The target was an S1 motif domain-containing protein from Dactylosporangium.

Target sequence: MTRSEGWDQFAATHRAGDVVDGVVTRLAPFGVFLYVGGDVPALLVTDARPAVGTTLPVRVKEIDPVKHRVALTEA

Starting nanobody (VHH), numbered sequentially along the chain: QVQLQESGGGLVQAGGSLRVSCAASGRSVSEFVMAWFRQAPGKEREFLAAMFRSGSTSYGDSVRGRFTISRDYAKNSVDLQLDGLRPEDTAVYYCAAYDPSSTRSLGDYFGYWGQGTQVTVSS

Computed backbone of the complex, before any changes:
């Protein structure tokens, strides 16, 4: 069972280009919101429509140290 | 590395139409997910439409069936046709671009934004 990493641990141990698992939390017309690292908010801009609750591999595009969130691209 | 300029805003009567255009310079619009948002005074920015790199489109619920997004490769632009306009459509309309290959800062969802064009719908 993967434990939540929290922002500090995620930001310290990941960088742009890393592939991580994200859990889909909500669909929007422009993309997919996910948690990465168990509890870190993230956004994938995509026309894909995975089911809420799905775990999918995603690539870290940018880790935002001001808003404490992660931009993603497709893996 | 891309600059966006909106045009085509103005004053229009309720029930009328406008076409707003977002011209990109520096890179082709086909390299990005292109989107339109709007913001009225005192309200949060609202998603209107997106054109994905595949050519697929998505619309916000409030504008589905009235607004149409399209690409114009000759002008290197992404346009939004605004039909059936109502006074509540009055807002500044913003173009945005998302580059999946860039590490540019997020903003509200997209890394590149135009300065906006005012659309005013009179009753």
């Amino acid at each position: 069972m993967t434990r939540s990493e929290g922002w500090d641990q995620f930001a310290a141990t990941h960088r742009a280009g890393d592939v991580v698992d994200g859990v889909v939390t909500r669909l929007a017309p422009f993309g997919v919101f996910l948690y990465v690292g168990g509890d870190v908010p993230a956004l994938l801009v995509t026309d894909a429509r995975p089911a809420v609750g799905t775990t999918l591999p995603v690539r870290v595009k940018e880790i935002d140290p001001v808003k404490h969130r992660v931009a993603l691209t497709e893996a | 590395q891309v600059q966006l300029q909106e045009s085509g805003g103005g004053l229009v009567q309720a029930g009328g139409s406008l076409r707003v255009s977002c011209a990109a310079s520096g890179r082709s619009v086909s390299e990005f997910v292109m989107a339109w948002f709007r913001q009225a005074p005192g309200k949060e920015r609202e998603f209107l439409a997106a054109m994905f790199r595949s050519g697929s489109t998505s619309y916000g619920d409030s504008v589905r069936g009235r607004f149409t997004i399209s690409r114009d490769y000759a002008k290197n632009s992404v346009d939004l046709q605004l039909d059936g306009l109502r006074p509540e459509d009055t807002a500044v309309y913003y173009c945005a671009a998302y580059d999946p290959s860039s590490t540019r800062s997020l903003g509200d969802y997209f890394g590149y934004w135009g300065q906006g064009t005012q659309v005013t719908v009179s009753s």

All structures and binding outcomes here were computed from modelled interfaces, and none was measured.

## Variant 1: L106G

The L106G variant showed better predicted binding and replaced the starting design as the reference, the best design so far. In CDR3, Leu106 had made a backbone hydrogen bond to target Glu62, whereas glycine held no steady contact. The contacts did not explain the gain, though a smaller, more flexible residue may have eased the loop's fit.

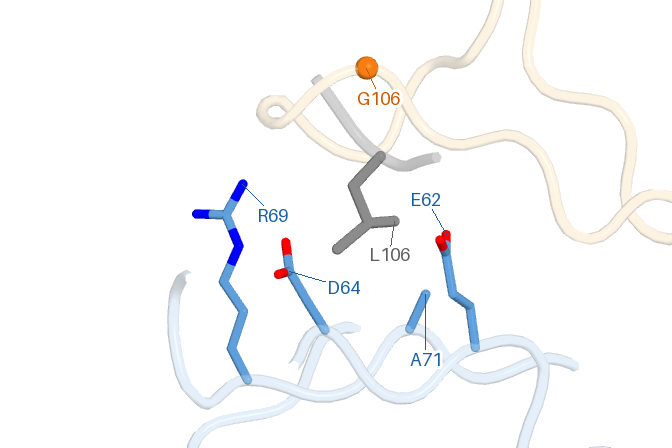
L106G near target Glu62, Asp64, Arg69 and Ala71, with the old side chain gray, the new residue orange and the target's residues blue. The close-ups each come from a single predicted structure, whose polar contacts are dashed; the text follows the consensus of the predictions, so the two can differ.

## Variant 2: S56K

I'd call S56K neutral for predicted binding, and the reference stayed. CDR2 Ser56 had hydrogen-bonded to target Asp47; lysine lay against it and formed a salt bridge. The cost of ordering and desolvating lysine may have offset the attraction.

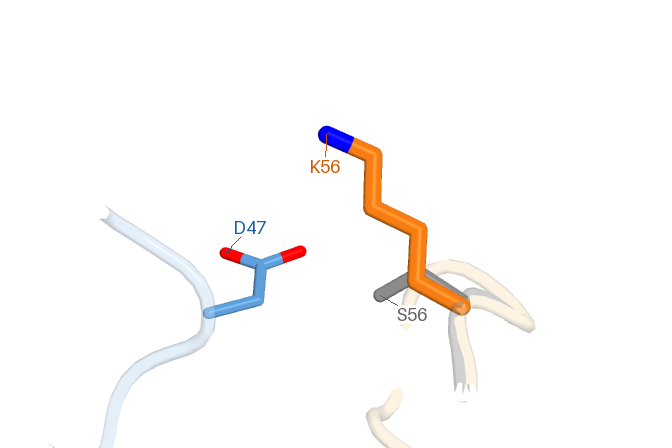
S56K beside target Asp47.

## Variant 3: S102W

S102W was a probable impairment in the model and was dropped. This CDR3 position kept its backbone hydrogen bond to target Lys61, but binder Ser105 lost a hydrogen bond to target Glu62. The bulky indole added no contact and perhaps disturbed the loop.

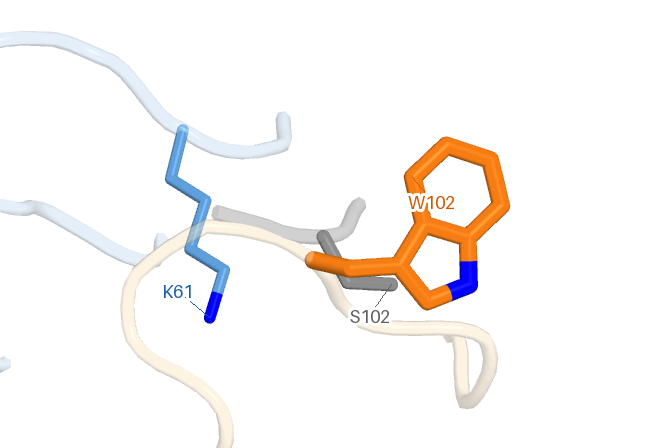
S102W beside target Lys61.

## Variant 4: D99E

D99E seemed to hurt predicted binding, so Asp99 stayed. Its backbone hydrogen bond from CDR3 to target Lys61 dwindled to a glancing contact, and binder Phe110 came off target Phe30. With the charge unchanged, the extra length was the likely problem.

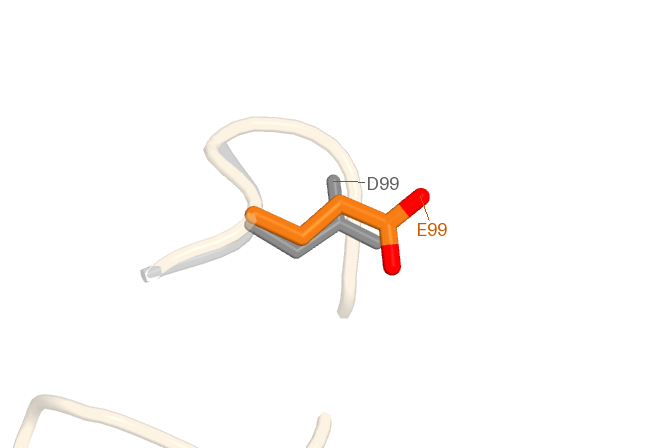
D99E, with no target residue near enough to draw.

## Variant 5: F52N

For F52N, the computed result was a large loss against the reference, and it was discarded. CDR2 Phe52 had rested against target Phe30, Thr46 and Asp47. With asparagine the binder could not be placed reliably, suggesting that a small polar group could not replace the ring's packing.

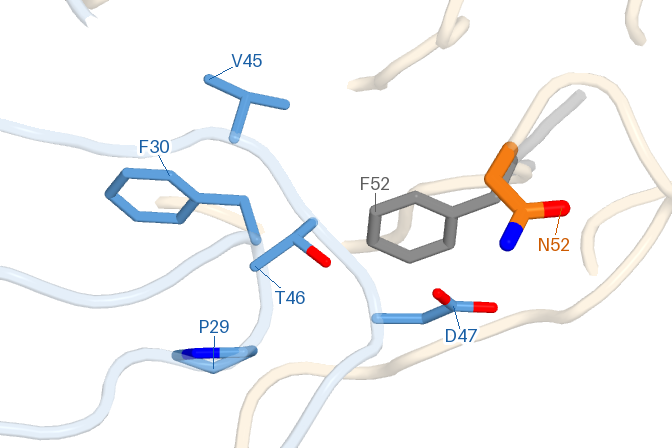
F52N laid onto the earlier design's pose, with target Pro29, Phe30, Val45, Thr46 and Asp47.

## Variant 6: Y98D

The Y98D variant showed better modelled binding and became the reference, carrying L106G with it. CDR3 Tyr98 had contacted target Val45 and Lys61 and hydrogen-bonded to the backbone of target Leu72. Aspartate kept the Val45 contact and formed a salt bridge with Lys61. That charge pair apparently outweighed losing both the Leu72 bond and binder Ser102's backbone bond to Lys61.

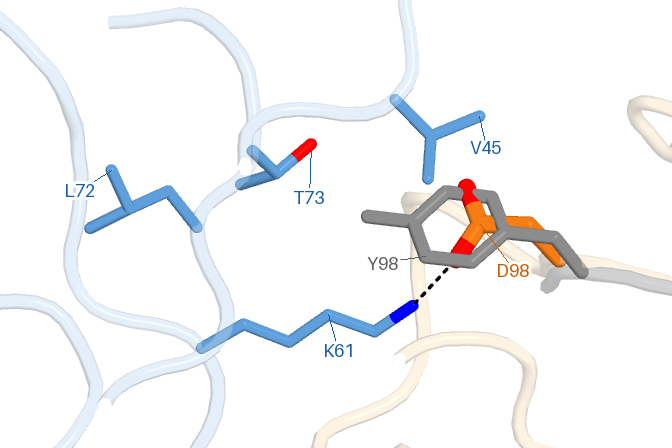
Y98D among target Val45, Lys61, Leu72 and Thr73.

## Variant 7: D99Y

I'd call D99Y a heavy loser for predicted binding, and it was not kept. Asp99's backbone hydrogen bond to target Lys61 vanished, tyrosine found no lasting partner, and binder Ser105 stopped packing against target Glu62. As with glutamate, a larger side chain seemed to upset the shape of CDR3.

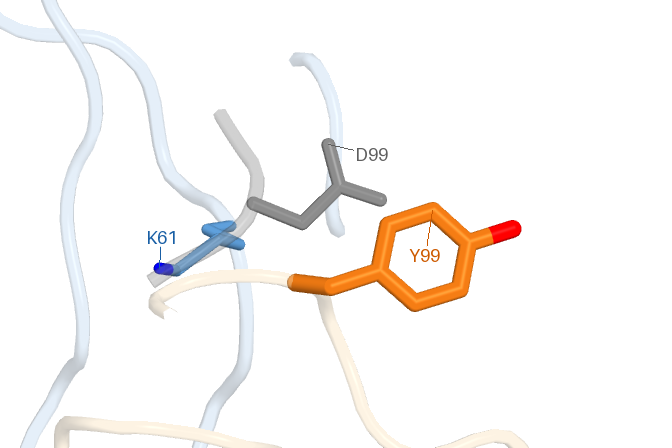
D99Y beside target Lys61.

## Variant 8: S58R

S58R was a probable wash in the model, leaving the reference unchanged. Arginine preserved CDR2 Ser58's packing against target Pro29 and its bond to that residue's backbone, and added similar contacts with target Asp47. It also approached target Arg49, whose like charge may have cancelled the benefit.

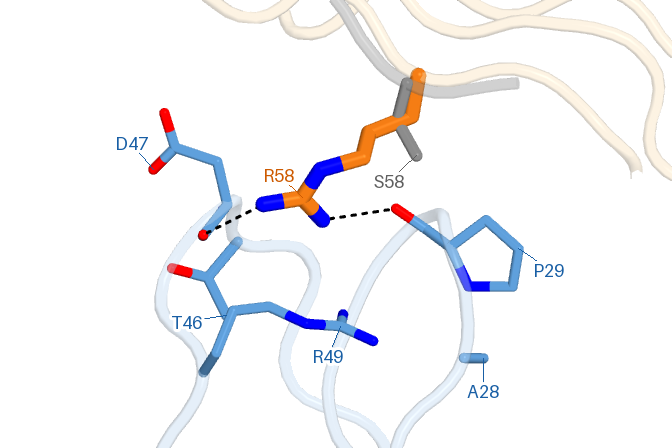
S58R with target Pro29, Asp47 and Arg49.

## Variant 9: F110Y

F110Y appeared to weaken computed binding and was set aside. CDR3 Phe110 had packed against target Phe30 and Val45, which tyrosine only grazed. The hydroxyl probably suited this nonpolar patch poorly, and a new backbone hydrogen bond from binder Pro100 to target Thr73 did not compensate.

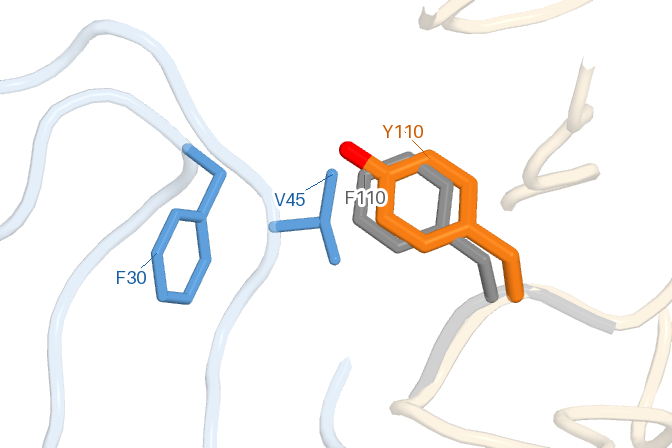
F110Y with target Phe30 and Val45.

## Variant 10: T103D

For T103D, predicted binding was at parity with the reference, which stood. CDR3 Thr103 had only brushed target Ala16, Lys61 and Glu62, and aspartate brushed the last two. The position seemed too peripheral for its charge to matter.

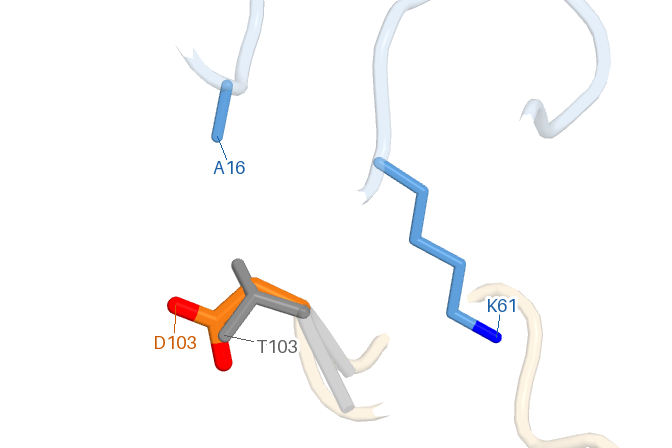
T103D near target Ala16 and Lys61.

## Variant 11: S58T

The S58T variant showed about the same predicted binding and was not adopted. Like serine, threonine sat against target Pro29 and hydrogen-bonded to its backbone, so the extra methyl apparently added little.

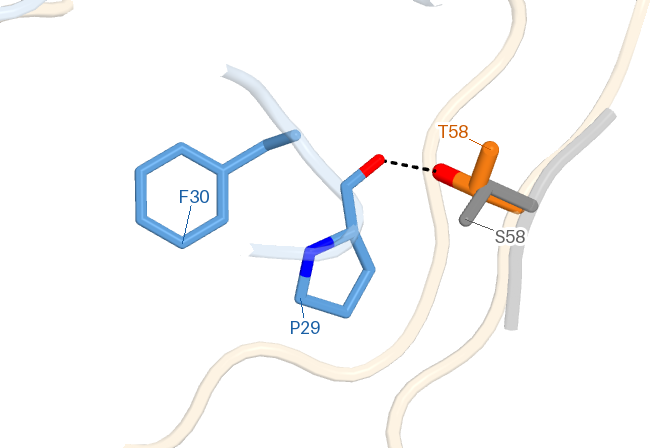
S58T beside target Pro29 and Phe30.

## Variant 12: S101R

I'd call S101R neutral for modelled binding, and serine stayed. Neither residue at this CDR3 position engaged the target consistently, which probably left the added charge without a partner.

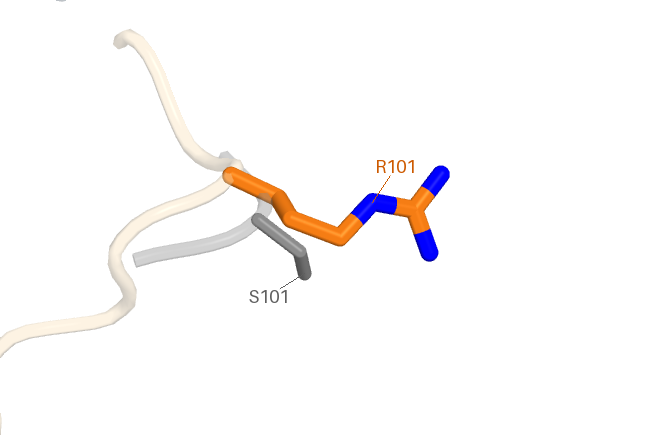
S101R, with no target residue within drawing range.

## Variant 13: F52M

F52M was a probable severe impairment in the model and was rejected. Methionine reached the same target residues as Phe52, namely Phe30, Thr46 and Asp47, but binder Phe110 lost its contact with target Val45. Together with F52N, this suggested that the site needed a flat, rigid ring and that hydrophobicity alone was insufficient.

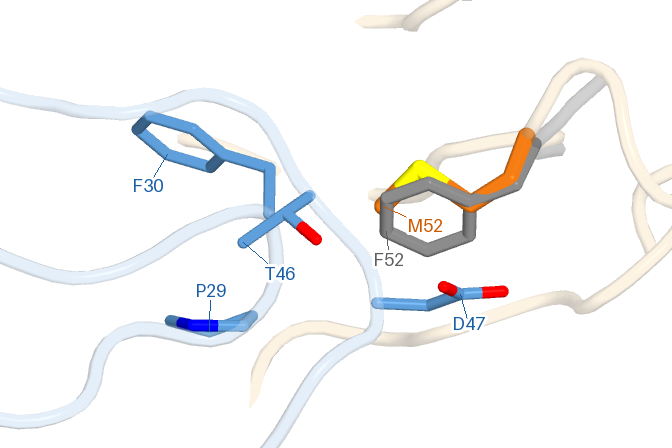
F52M among target Pro29, Phe30, Thr46 and Asp47.

## Variant 14: Y109F

Y109F seemed binding-neutral in the prediction and was not carried forward. CDR3 Tyr109 had lain against target Phe33, Leu43 and Arg69. Phenylalanine exchanged Phe33 for target Ala71, while binder Gly106 gained a backbone hydrogen bond to target Glu62. The hydroxyl appeared dispensable.

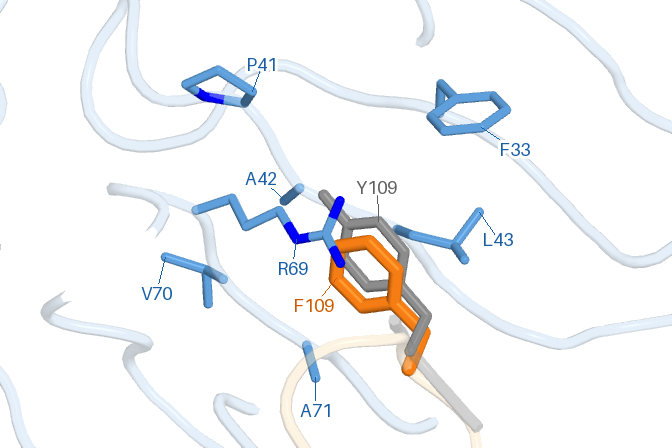
Y109F with target Phe33, Leu43, Arg69 and Ala71.

## Variant 15: Y59H

For Y59H, computed binding was level with the reference, so tyrosine remained. Both rings merely skimmed target Pro29 from CDR2, presumably too lightly for the swap to register.

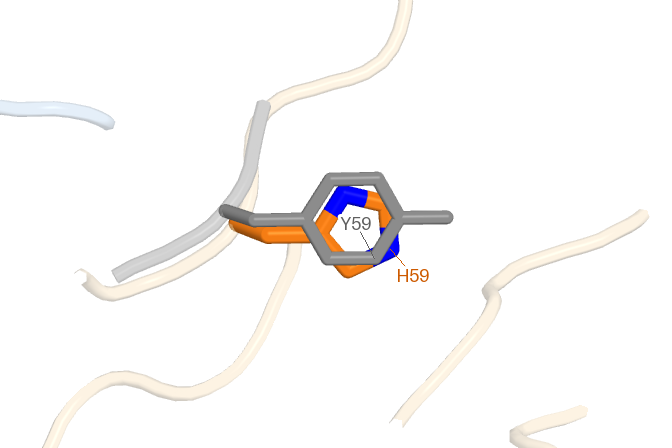
Y59H, with no target residue close enough to show.

## Variant 16: S105P

The S105P variant showed essentially unchanged predicted binding, and the reference held. CDR3 Ser105 had packed against target Glu62 and hydrogen-bonded to it through both backbone and side chain. Proline, which can donate neither bond, hardly met Glu62. Binder Gly106 gained a backbone bond to that glutamate, possibly making up the difference.

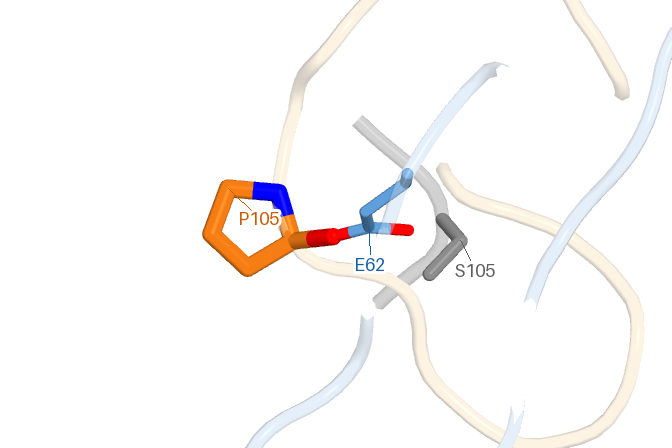
S105P beside target Glu62, with the old binder laid onto the new pose.

## Variant 17: G107Q

I'd call G107Q a winner for predicted binding, and it joined Y98D+L106G in the reference. CDR3 Gly107 had made a backbone hydrogen bond to target Arg69. Glutamine had no stable contact, but binder Gly106 took over the bond to Arg69. The gain may therefore have come from a rearranged loop, though the contacts alone did not account for it.

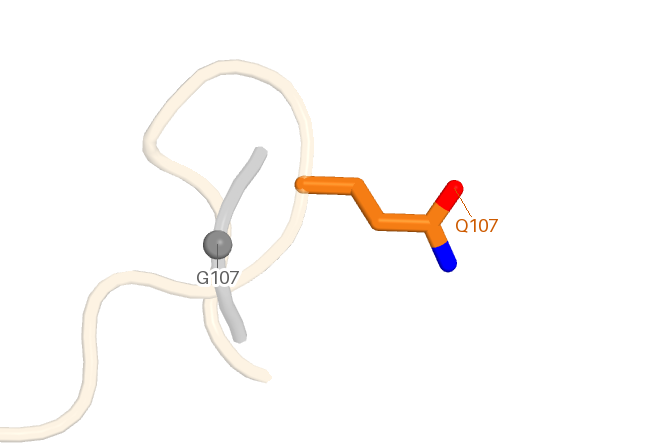
G107Q, with the old binder laid onto the new pose and no target residue near enough to draw.

## Variant 18: S105V

S105V was a probable major impairment in the model and was dropped. Valine traded Ser105's hydrogen bonds to target Glu62 for packing against target Lys61, Glu62 and Ala71, and binder Gly106 lost its bond to target Arg69. Proline had shed the serine's bonds harmlessly in the previous reference, so the likelier cause was a branched side chain displacing the loop with no compensating bond.

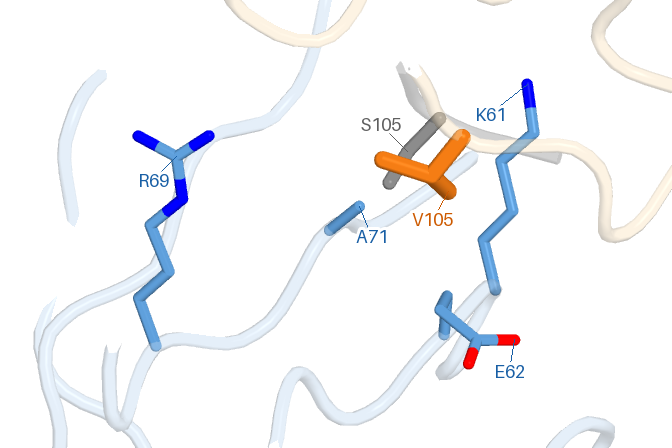
S105V among target Lys61, Glu62, Arg69 and Ala71.

## Variant 19: Y109M

For Y109M, the predicted result was a large loss relative to the reference, and tyrosine was retained. Methionine touched the same target residues, Leu43, Arg69 and Ala71, yet binder Gly106's backbone bond to Arg69 disappeared. Since phenylalanine had been tolerated earlier, an aromatic ring probably helped hold this part of CDR3 in place.

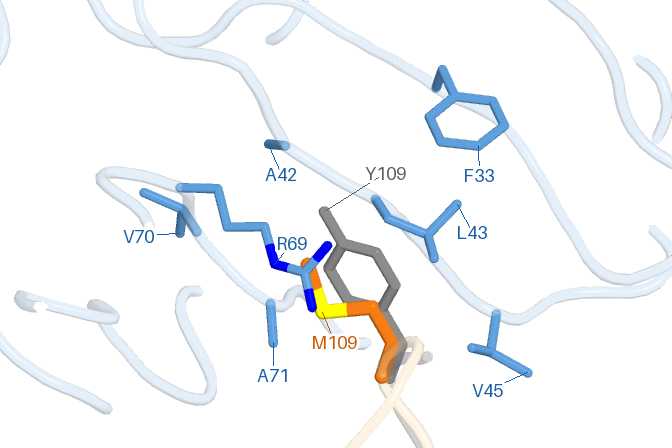
Y109M with target Phe33, Leu43, Arg69 and Ala71.

## The resulting design

The best design was Y98D+L106G+G107Q. Its predicted binding was far better than that of the starting nanobody, and its interface was modelled with moderate confidence.

Final sequence: QVQLQESGGGLVQAGGSLRVSCAASGRSVSEFVMAWFRQAPGKEREFLAAMFRSGSTSYGDSVRGRFTISRDYAKNSVDLQLDGLRPEDTAVYYCAADDPSSTRSGQDYFGYWGQGTQVTVSS

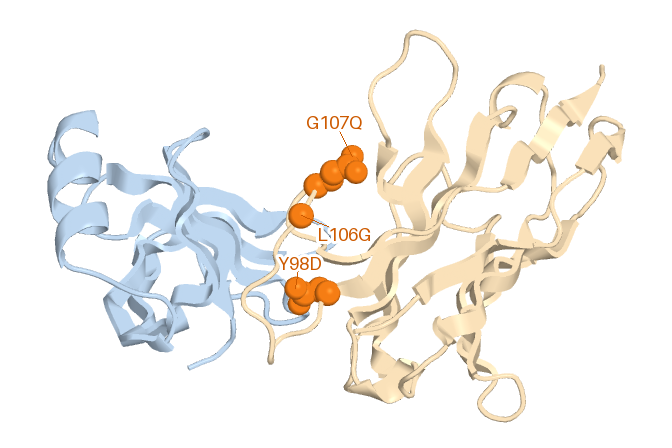
The whole final complex, with the target pale blue, the binder pale orange and the side chains that differ from the start as orange spheres.

## What the predictions favored

The predictions favored aromatic rings at three binder positions: Phe52 against target Phe30, Thr46 and Asp47; Phe110 against target Phe30 and Val45; and tyrosine or phenylalanine at 109 against target Leu43, Arg69 and Ala71. Binder Val33 and framework Phe47 added packing, and binder Ser54 bonded to target Asp47, but these three were never varied.

Along target Lys61, Glu62 and Arg69, the models preferred short side chains and backbone hydrogen bonds from CDR3. Binder Asp98 supplied the salt bridge to Lys61, the backbones of Asp99 and Arg104 bonded to the same lysine, Ser105 held Glu62, and Gly106 reached Arg69 once glutamine occupied 107. The changes tried at binder positions 56, 58, 59, 101 and 103 made little predicted difference, even when they added contacts.

The changes to avoid in the binder, by these predictions, were removing the ring at 52 or 109, adding a hydroxyl at 110, enlarging Asp99, and placing tryptophan at 102 or valine at 105.